# Nanobody variants against a Shewanella orphan protein

The starting design was a nanobody (VHH) that sat across a mostly helical face of an orphan protein from Shewanella. The target sequence may represent one domain of that protein.

Target: MSMPKKLSVLCRVEPGCLGPDGREHIEAFCNLAQQAMKHFAVDLVTWTLVPRYDKTLPEMEYSIDNKWLSRSQVSIYFNTLGQDLDTFEEVFNDKLTAFINLYLARKS

Starting design: QLQLVESGGGLVQAGGSLRLSCTASGSTLIMGWFRQGPGKEREFVAYIIIVIDLTYYADSVKGRFTISRDNAKNTLYLQMNSLKSEDTAVYYCAAIGANLGSALVWGKGTRVTVSS

This is the structural model for those sequences.
């Protein structure tokens, strides 16, 4: 059984998620989160996490073979895999939030 | 659904040692230990980022506690040395699973009592 091509997910993380000093920590956090989340849903997606300095850019962008996809195209792609995009994003955001809390706990 | 089962808690004298275990039913991204002492909020003890084998410890336990893994058994360990009365708590295993399940999963906890 052949595996489908993996979707590349770019997640932009708001510095404010790390508290008032978030801009000082956001690059280090994203580097660590990139590694920590590397194997999340690894059969479906490949992750890149970067700081969100430009608020006009979306928090989530998706590509296959370096071609960006619209949200409806991504939803259709997930549906062909038996997955729901909104559910996937909710699960990812919950895990990222959990990791943010762990990251902040180590500083306290 | 990811499940975590802790073991190894008990009564121990101050200065003694105890080893806690936590076995996960599935793949994890991060595993760690938290504790809740009497009348206190749950607090961070230690965690490990699985892929890169990178560990973090609370300042209160550095040098006394060591976290480690047995990948074949999918088990996280917490070796607790030089125990103090303030280490008395229910110790909880926590994990972020690698699948599309729950974000942060907690075990039921294992009680550690350090008598002076």
């Amino acid at each position: 059984m052949s595996m489908p091509k993996k979707l590349s997910v770019l997640c932009r993380v708001e510095p404010g998620c790390l508290g008032p000093d978030g801009r000082e920590h956001i690059e280090a956090f994203c580097n660590l989160a990139q590694q920590a989340m590397k194997h999340f849903a690894v059969d479906l997606v490949t992750w890149t996490l970067v700081p969100r300095y430009d608020k006009t850019l979306p928090e989530m962008e998706y590509s296959i073979d370096n071609k960006w996809l619209s949200r409806s195209q991504v939803s259709i792609y997930f549906n062909t895999l038996g997955q729901d995009l909104d559910t996937f994003e909710e699960v990812f955001n919950d895990k990222l939030t959990a990791f943010i809390n762990l990251y902040l706990a180590r500083k306290s | 659904q990811l499940q975590l089962v802790e073991s190894g808690g008990g009564l121990v004298q101050a200065g003694g040692s105890l080893r806690l275990s936590c076995t996960a039913s599935g793949s994890t991204l991060i595993m760690g230990w938290f504790r809740q002492g009497p009348g206190k909020e749950r607090e961070f003890v230690a965690y490990i980022i699985i892929v890169i084998d990178l560990t973090y410890y609370a300042d209160s336990v550095k040098g006394r506690f060591t976290i480690s893994r047995d990948n074949a058994k999918n088990t996280l360990y917490l070796q607790m040395n030089s125990l103090k009365s303030e280490d008395t708590a229910v110790y909880y295993c926590a994990a972020i699973g690698a699948n599309l399940g729950s974000a942060l999963v907690w075990g039921k906890g294992t009680r550690v009592t350090v008598s002076s």

The structures and the effect of each mutation were inferred by computation, not measured. Numbering runs sequentially along each chain and follows no antibody scheme.

The binder's Ile30 (CDR1), Ile49 (CDR2) and Ile96 (CDR3) gathered around target Phe99. On one side, binder Phe44, Tyr47 and Tyr56 lay against target Arg106. On the other, the CDR3 backbone hydrogen-bonded to target Lys95, and binder Leu100 reached target Phe40 and Phe88.

## The hydrophobic centre and its flanks

I30V shortened the CDR1 isoleucine that touched target Ala36, Phe99 and Leu102. Computed binding went down, and the starting design remained the running best. The variant could not be placed reliably on the target, so its contacts were unknown. Losing a methyl group may have loosened the central packing in this background.

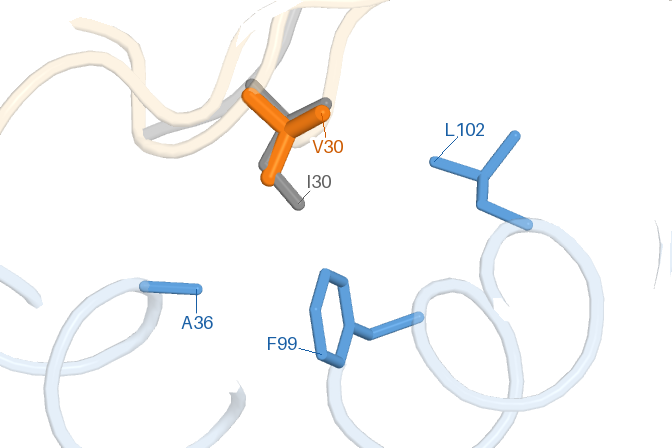
I30V beside target Ala36, Phe99 and Leu102, with the old side chain in gray, the new one in orange and target residues in blue. Each close-up shows one of several predicted models, with close polar atoms joined by dashes; the text counts only contacts that most of the models share.

Y56N put a small amide just after CDR2, where the tyrosine had rested on target Leu32 and Arg106. By the model, this variant was far less likely to bind, and it was dropped. No dependable pose emerged. Asparagine was probably too short to cover the leucine and the arginine's long side chain as the ring had.

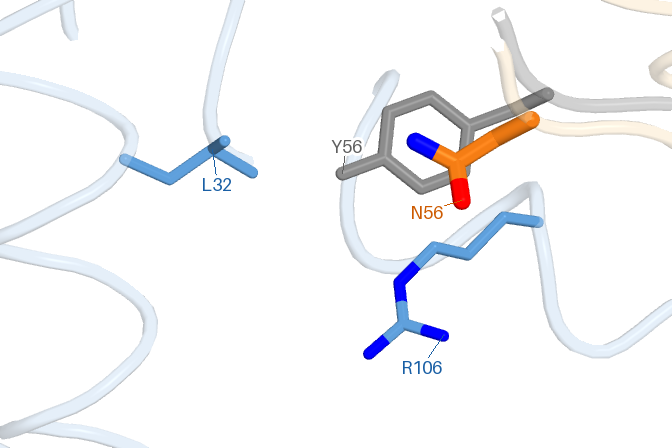
Y56N with target Leu32 and Arg106.

In CDR3, L100Y replaced the leucine lying against target Phe40 and Phe88. Computed binding fell, leaving the running best unchanged. The predicted complex was too uncertain to show how the larger ring sat or why it fared worse here.

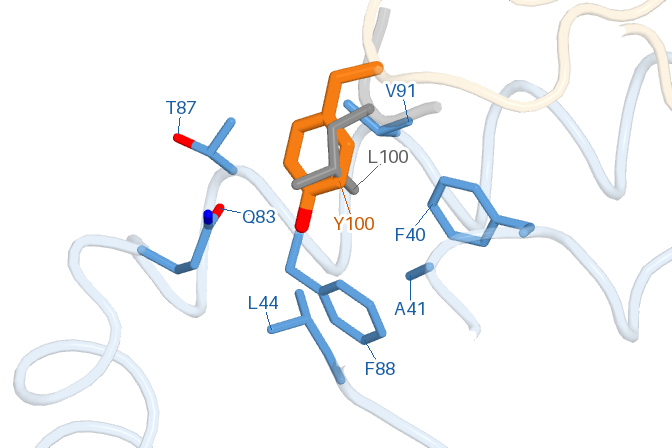
L100Y among target residues including Phe40, Gln83 and Phe88.

I30M placed a longer, unbranched side chain where the isoleucine had met target Ala36, Phe99 and Leu102. Computed binding dropped steeply, and the mutation was set aside. There was no trustworthy structure to inspect, but methionine's length and flexibility may have suited this site less than a compact, beta-branched residue.

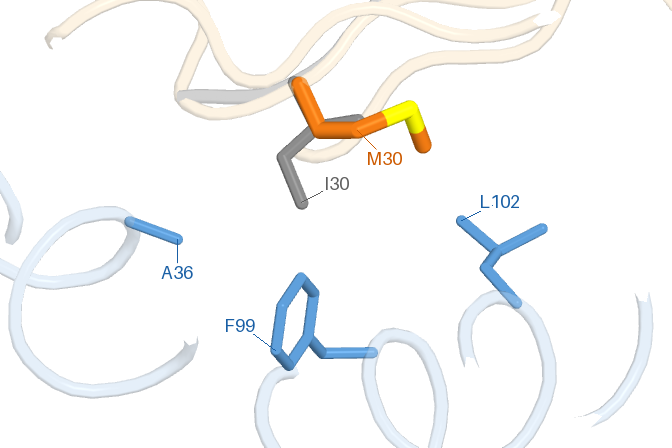
I30M with target Ala36, Phe99 and Leu102.

Y56Q exchanged the tyrosine on target Leu32 and Arg106 for glutamine. The model made this variant less likely to bind, so the tyrosine stayed. Its placement was again uncertain. The loss was smaller than with asparagine, perhaps because glutamine reaches farther, but both results suggested that the site favored a broad aromatic surface.

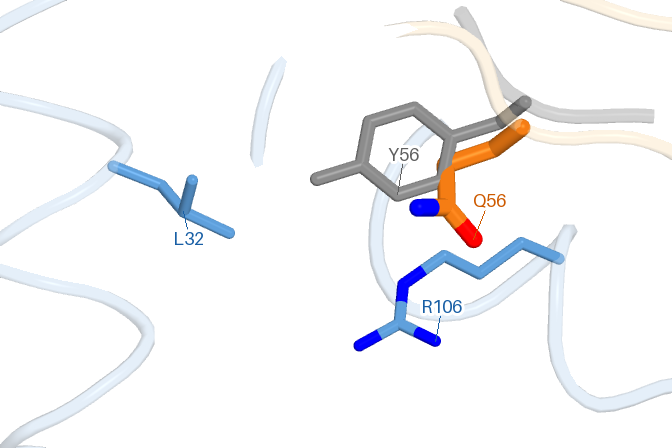
Y56Q with target Leu32 and Arg106.

## The CDR2 tip and CDR3

V51S introduced a small hydroxyl side chain in CDR2, where the valine had leaned on target His39. Computed binding went up, and this variant became the running best. Ser51 hydrogen-bonded to the backbone of target Gln35 and touched target Lys38. Elsewhere, binder Ala98 lost its backbone hydrogen bond with target Ala41, and binder Ala103 lost contact with target Lys95. A hydrogen bond at this polar edge of the site was apparently worth more than what was given up.

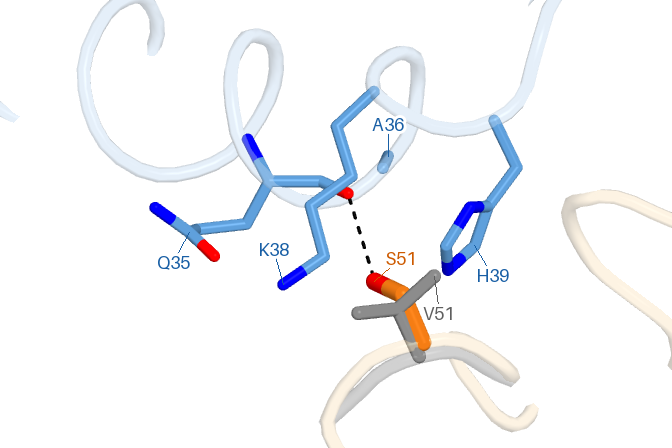
V51S with target Gln35, Ala36, Lys38 and His39.

N99D/L100Y changed neighbouring CDR3 residues: the asparagine whose backbone bonded to target Lys95, and the leucine on target Phe40 and Phe88. The pair was more likely to bind, by the model, and both mutations were carried forward. Asp99 kept the backbone bond, while Tyr100 touched both phenylalanines and added a hydrogen bond to target Gln83. That bond, or a negative charge near the lysine, could have helped. Because L100Y alone had hurt the starting design, its effect seemed to depend on binder Ser51, Asp99 or both.

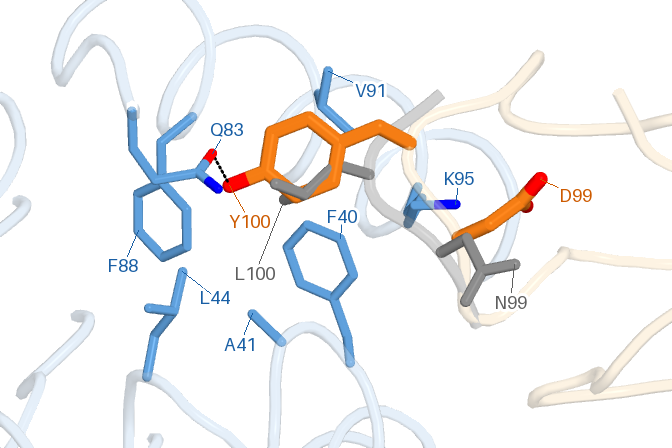
N99D/L100Y with target residues including Phe40, Gln83, Phe88 and Lys95.

## Around target Phe99 and Leu102

I96E put an acid at the base of CDR3, where the isoleucine had packed against target Lys95, Ala98, Phe99 and Leu102. A large fall in computed binding followed, and Ile96 was retained. The model gave no reliable arrangement for the complex. Despite the nearby lysine, burying a carboxylate against this largely nonpolar patch would probably have been costly.

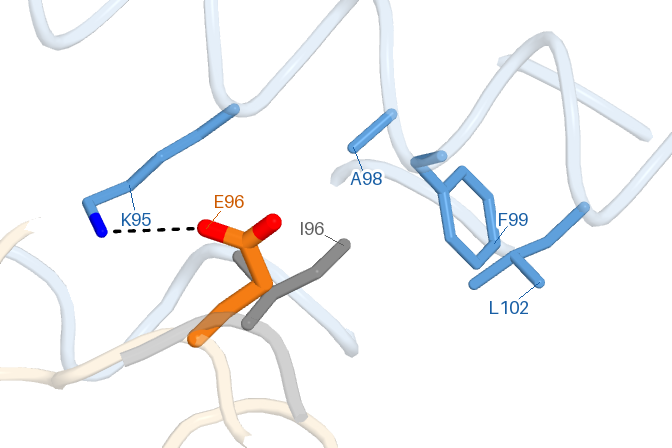
I96E with target Lys95, Ala98, Phe99 and Leu102.

I30V was next made on the V51S/N99D/L100Y background, in which the isoleucine still touched target Ala36, Phe99 and Leu102. This time computed binding rose, and Val30 joined the running best. The valine stayed on target Phe99 and Leu102 but no longer reached Ala36. Those contacts did not explain the gain. The intervening mutations may have shifted the binder enough to favor a smaller side chain, reversing the earlier result.

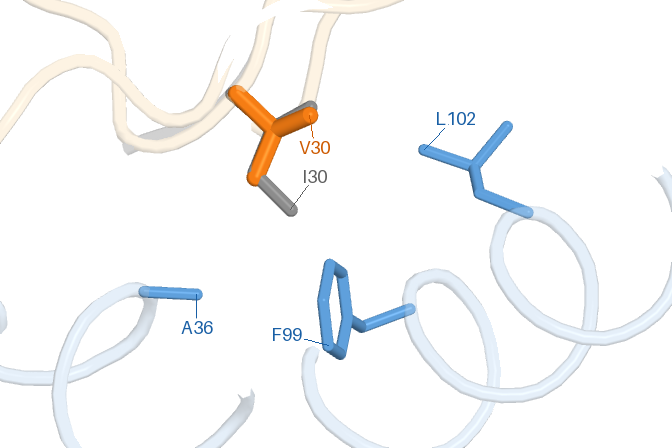
I30V with target Ala36, Phe99 and Leu102.

## The edge of CDR2 and the CDR3 loop

D53G removed a CDR2 side chain that had no persistent contact with the target. Computed binding was essentially unchanged, and the running best kept Asp53. Glycine made no lasting contact either, although binder Phe34 now touched target Ala105. The position appeared to contribute little to the interface.

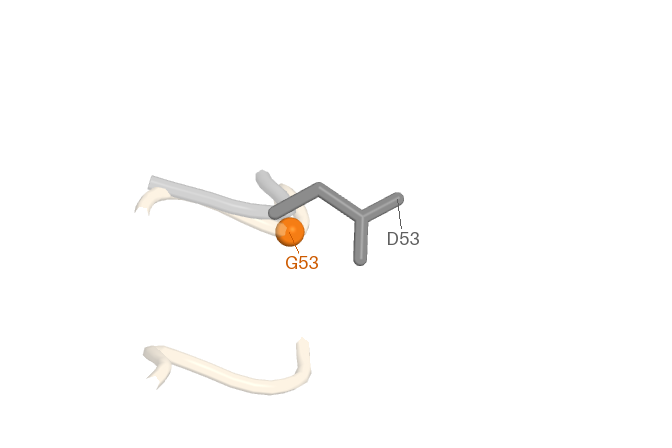
D53G, with no target residue near enough to be drawn.

D99N restored the original asparagine where the aspartate's backbone had bonded to target Lys95. By the model, the variant was about as likely to bind as before, so Asp99 stayed. The backbone bond persisted, and binder Phe34 again picked up target Ala105. The charge thus seemed unimportant, which pointed to Tyr100 as the likelier source of the gain from N99D/L100Y.

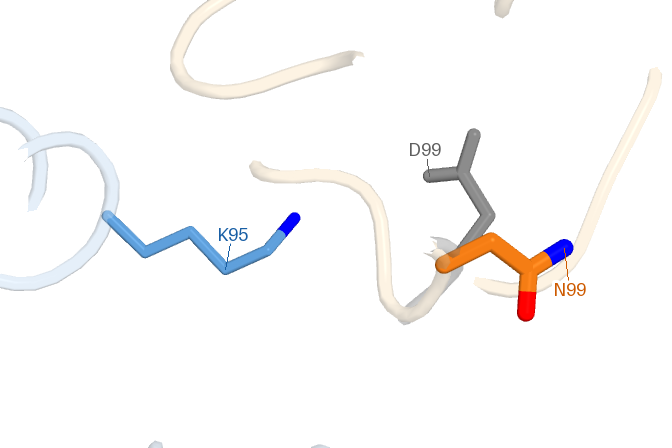
D99N with target Lys95.

Y100W enlarged the tyrosine, which at this stage touched target Phe40, Thr87, Phe88 and Val91 and hydrogen-bonded to Gln83. Computed binding held level, and Tyr100 was kept. Tryptophan lay against target Phe40, Ala41, Leu44, Gln83 and Phe88 without the hydrogen bond. Its new packing probably offset what it lost, suggesting that the pocket could take either ring.

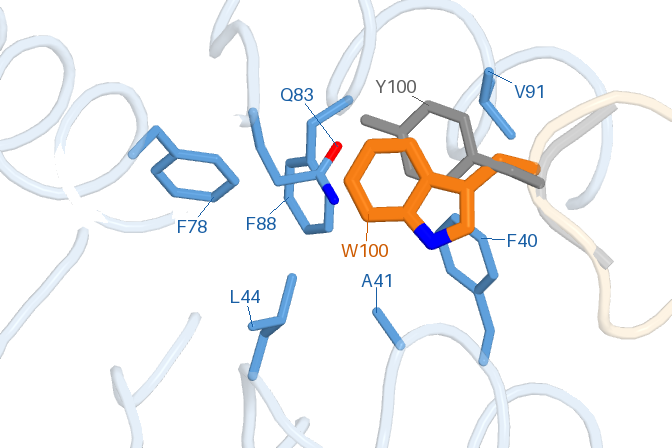
Y100W among target residues including Phe40, Ala41, Leu44, Gln83 and Phe88.

L54S/S102A altered a CDR2 leucine that only grazed target Leu32 and a CDR3 serine with a backbone hydrogen bond to target Lys95. Together they raised computed binding and gave a new running best. Ser54 had no stable target contact, Ala102 just brushed target Lys95, and binder Tyr47 gained a contact with target Phe99. A small resettling toward the hydrophobic centre may have helped, but neither mutation was tried alone, so neither could be credited.

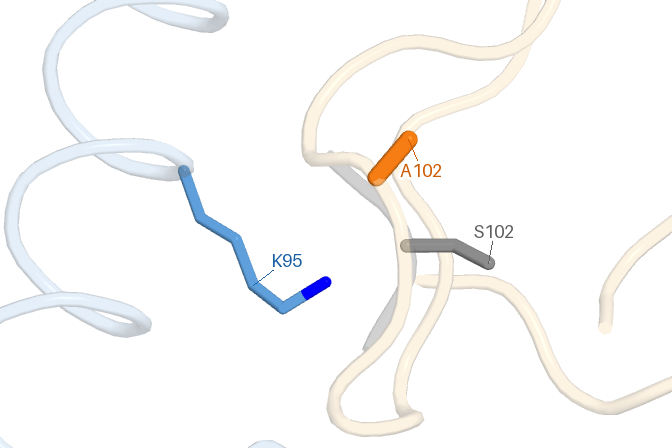
S102A with target Lys95.

## Around target Phe40, Lys95 and Arg106

L29Y/Y47W enlarged two binder side chains. Leu29 in CDR1 had touched target Met37, His39 and Phe40, while Tyr47 had rested on target Phe99, Leu102 and Arg106 and by now also hydrogen-bonded to that arginine. The model rated the pair far less likely to bind, and both were discarded. No pose was certain enough to read. Crowding at either site, or loss of the Tyr47 hydroxyl, could have been responsible.

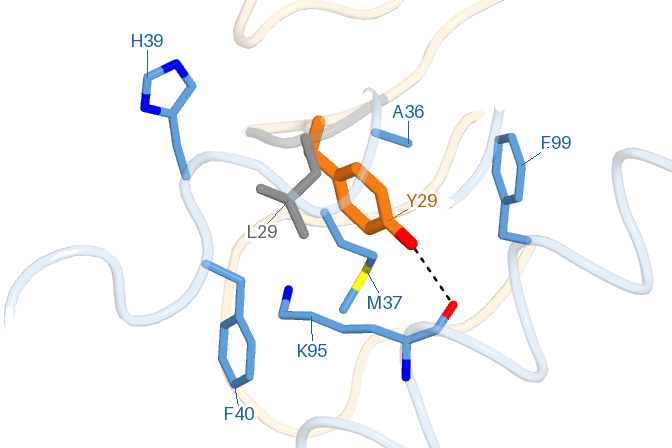
L29Y with target residues including Met37, His39 and Phe40.

L29F changed only the leucine on target Met37, His39 and Phe40. Computed binding declined, so Leu29 remained. The phenylalanine kept target Met37 and Phe40 but lost His39, and binder Ser51 came away from target Lys38. Binder Tyr47 lost its contact with target Phe99 and its hydrogen bond to Arg106, bonding instead to the backbone of target Leu102. These scattered changes suggested that the rigid ring had nudged the whole binder out of its earlier fit.

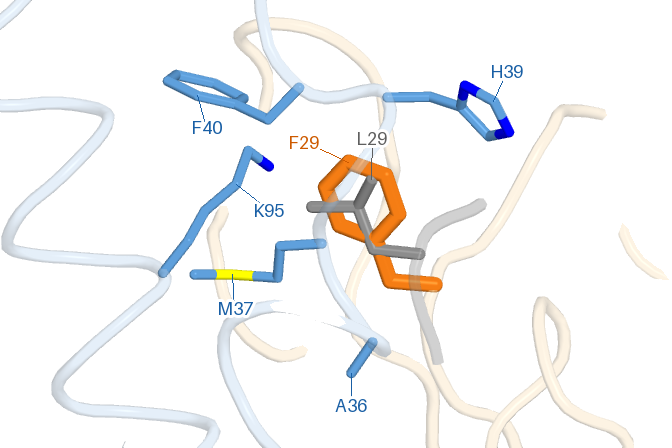
L29F with target residues including Met37, His39 and Phe40.

G97E/Y100L added an acidic side chain to the CDR3 glycine whose backbone bonded to target Lys95, and put leucine back where the tyrosine had covered target Phe40, Thr87, Phe88 and Val91. Computed binding went down sharply, and the running best stood. Glu97 kept the backbone bond, but Leu100 reached only target Phe40 and Val91. Binder Ala102 gained a backbone bond to target Lys95, whereas binder Tyr47 lost its bond to target Arg106 and binder Ser51 lost target Lys38. An underfilled pocket, loop strain from replacing glycine, or both may have caused the drop.

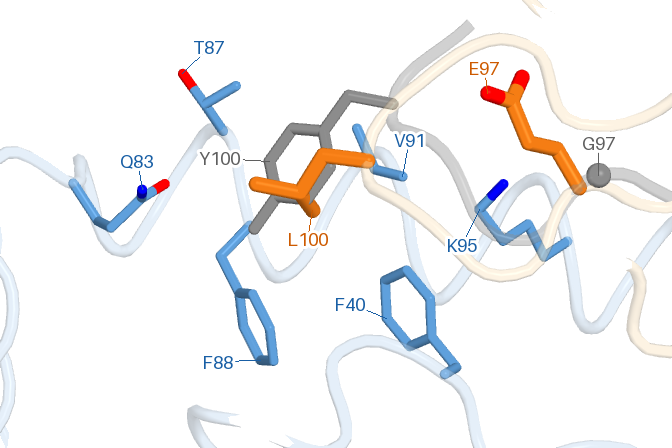
G97E/Y100L with target residues including Phe40, Phe88, Val91 and Lys95.

## The whole interface

The best design overall carried I30V/V51S/L54S/N99D/L100Y/S102A. By the model, it was far more likely to bind than the starting design, and its interface was predicted with confidence.

Final design: QLQLVESGGGLVQAGGSLRLSCTASGSTLVMGWFRQGPGKEREFVAYIIISIDSTYYADSVKGRFTISRDNAKNTLYLQMNSLKSEDTAVYYCAAIGADYGAALVWGKGTRVTVSS

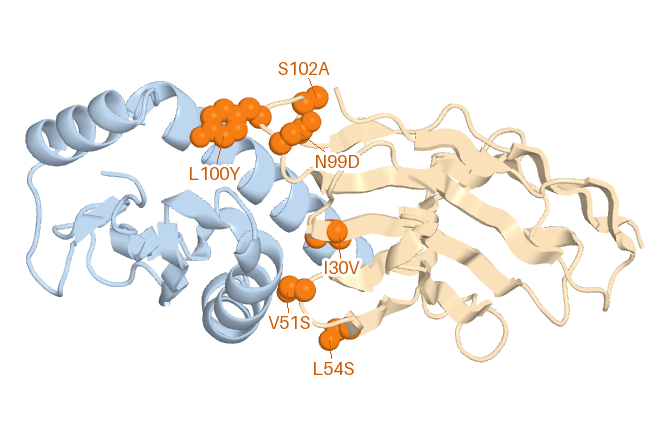
The final complex, with the target in pale blue, the binder in pale orange and side chains that differ from the start as orange spheres.

The predictions favored a binder that covered target Phe99 and Leu102 with compact hydrophobic side chains: isoleucine at binder position 96 and a beta-branched residue at 30, with Ile49 alongside. Valine was preferred at 30 only once other mutations were present. Toward target Arg106, they favored tyrosine at binder position 56, next to the retained Phe44 and Tyr47. Leucine suited binder position 29, and a small hydrogen-bonding serine suited position 51, near target Gln35.

In the later backgrounds, the pocket at target Phe40 and Phe88 took tyrosine or tryptophan at binder position 100 about equally well. Ring packing probably mattered more there than the hydrogen bond to target Gln83, which the final complex lacked. Target Lys95 was held through the backbone of binder residues 97 and 99, with no evident need for an opposing charge.

The changes to avoid, by these predictions, were an acid at binder position 96, methionine at 30, amides at 56 and phenylalanine at 29, along with the pairs L29Y/Y47W and G97E/Y100L.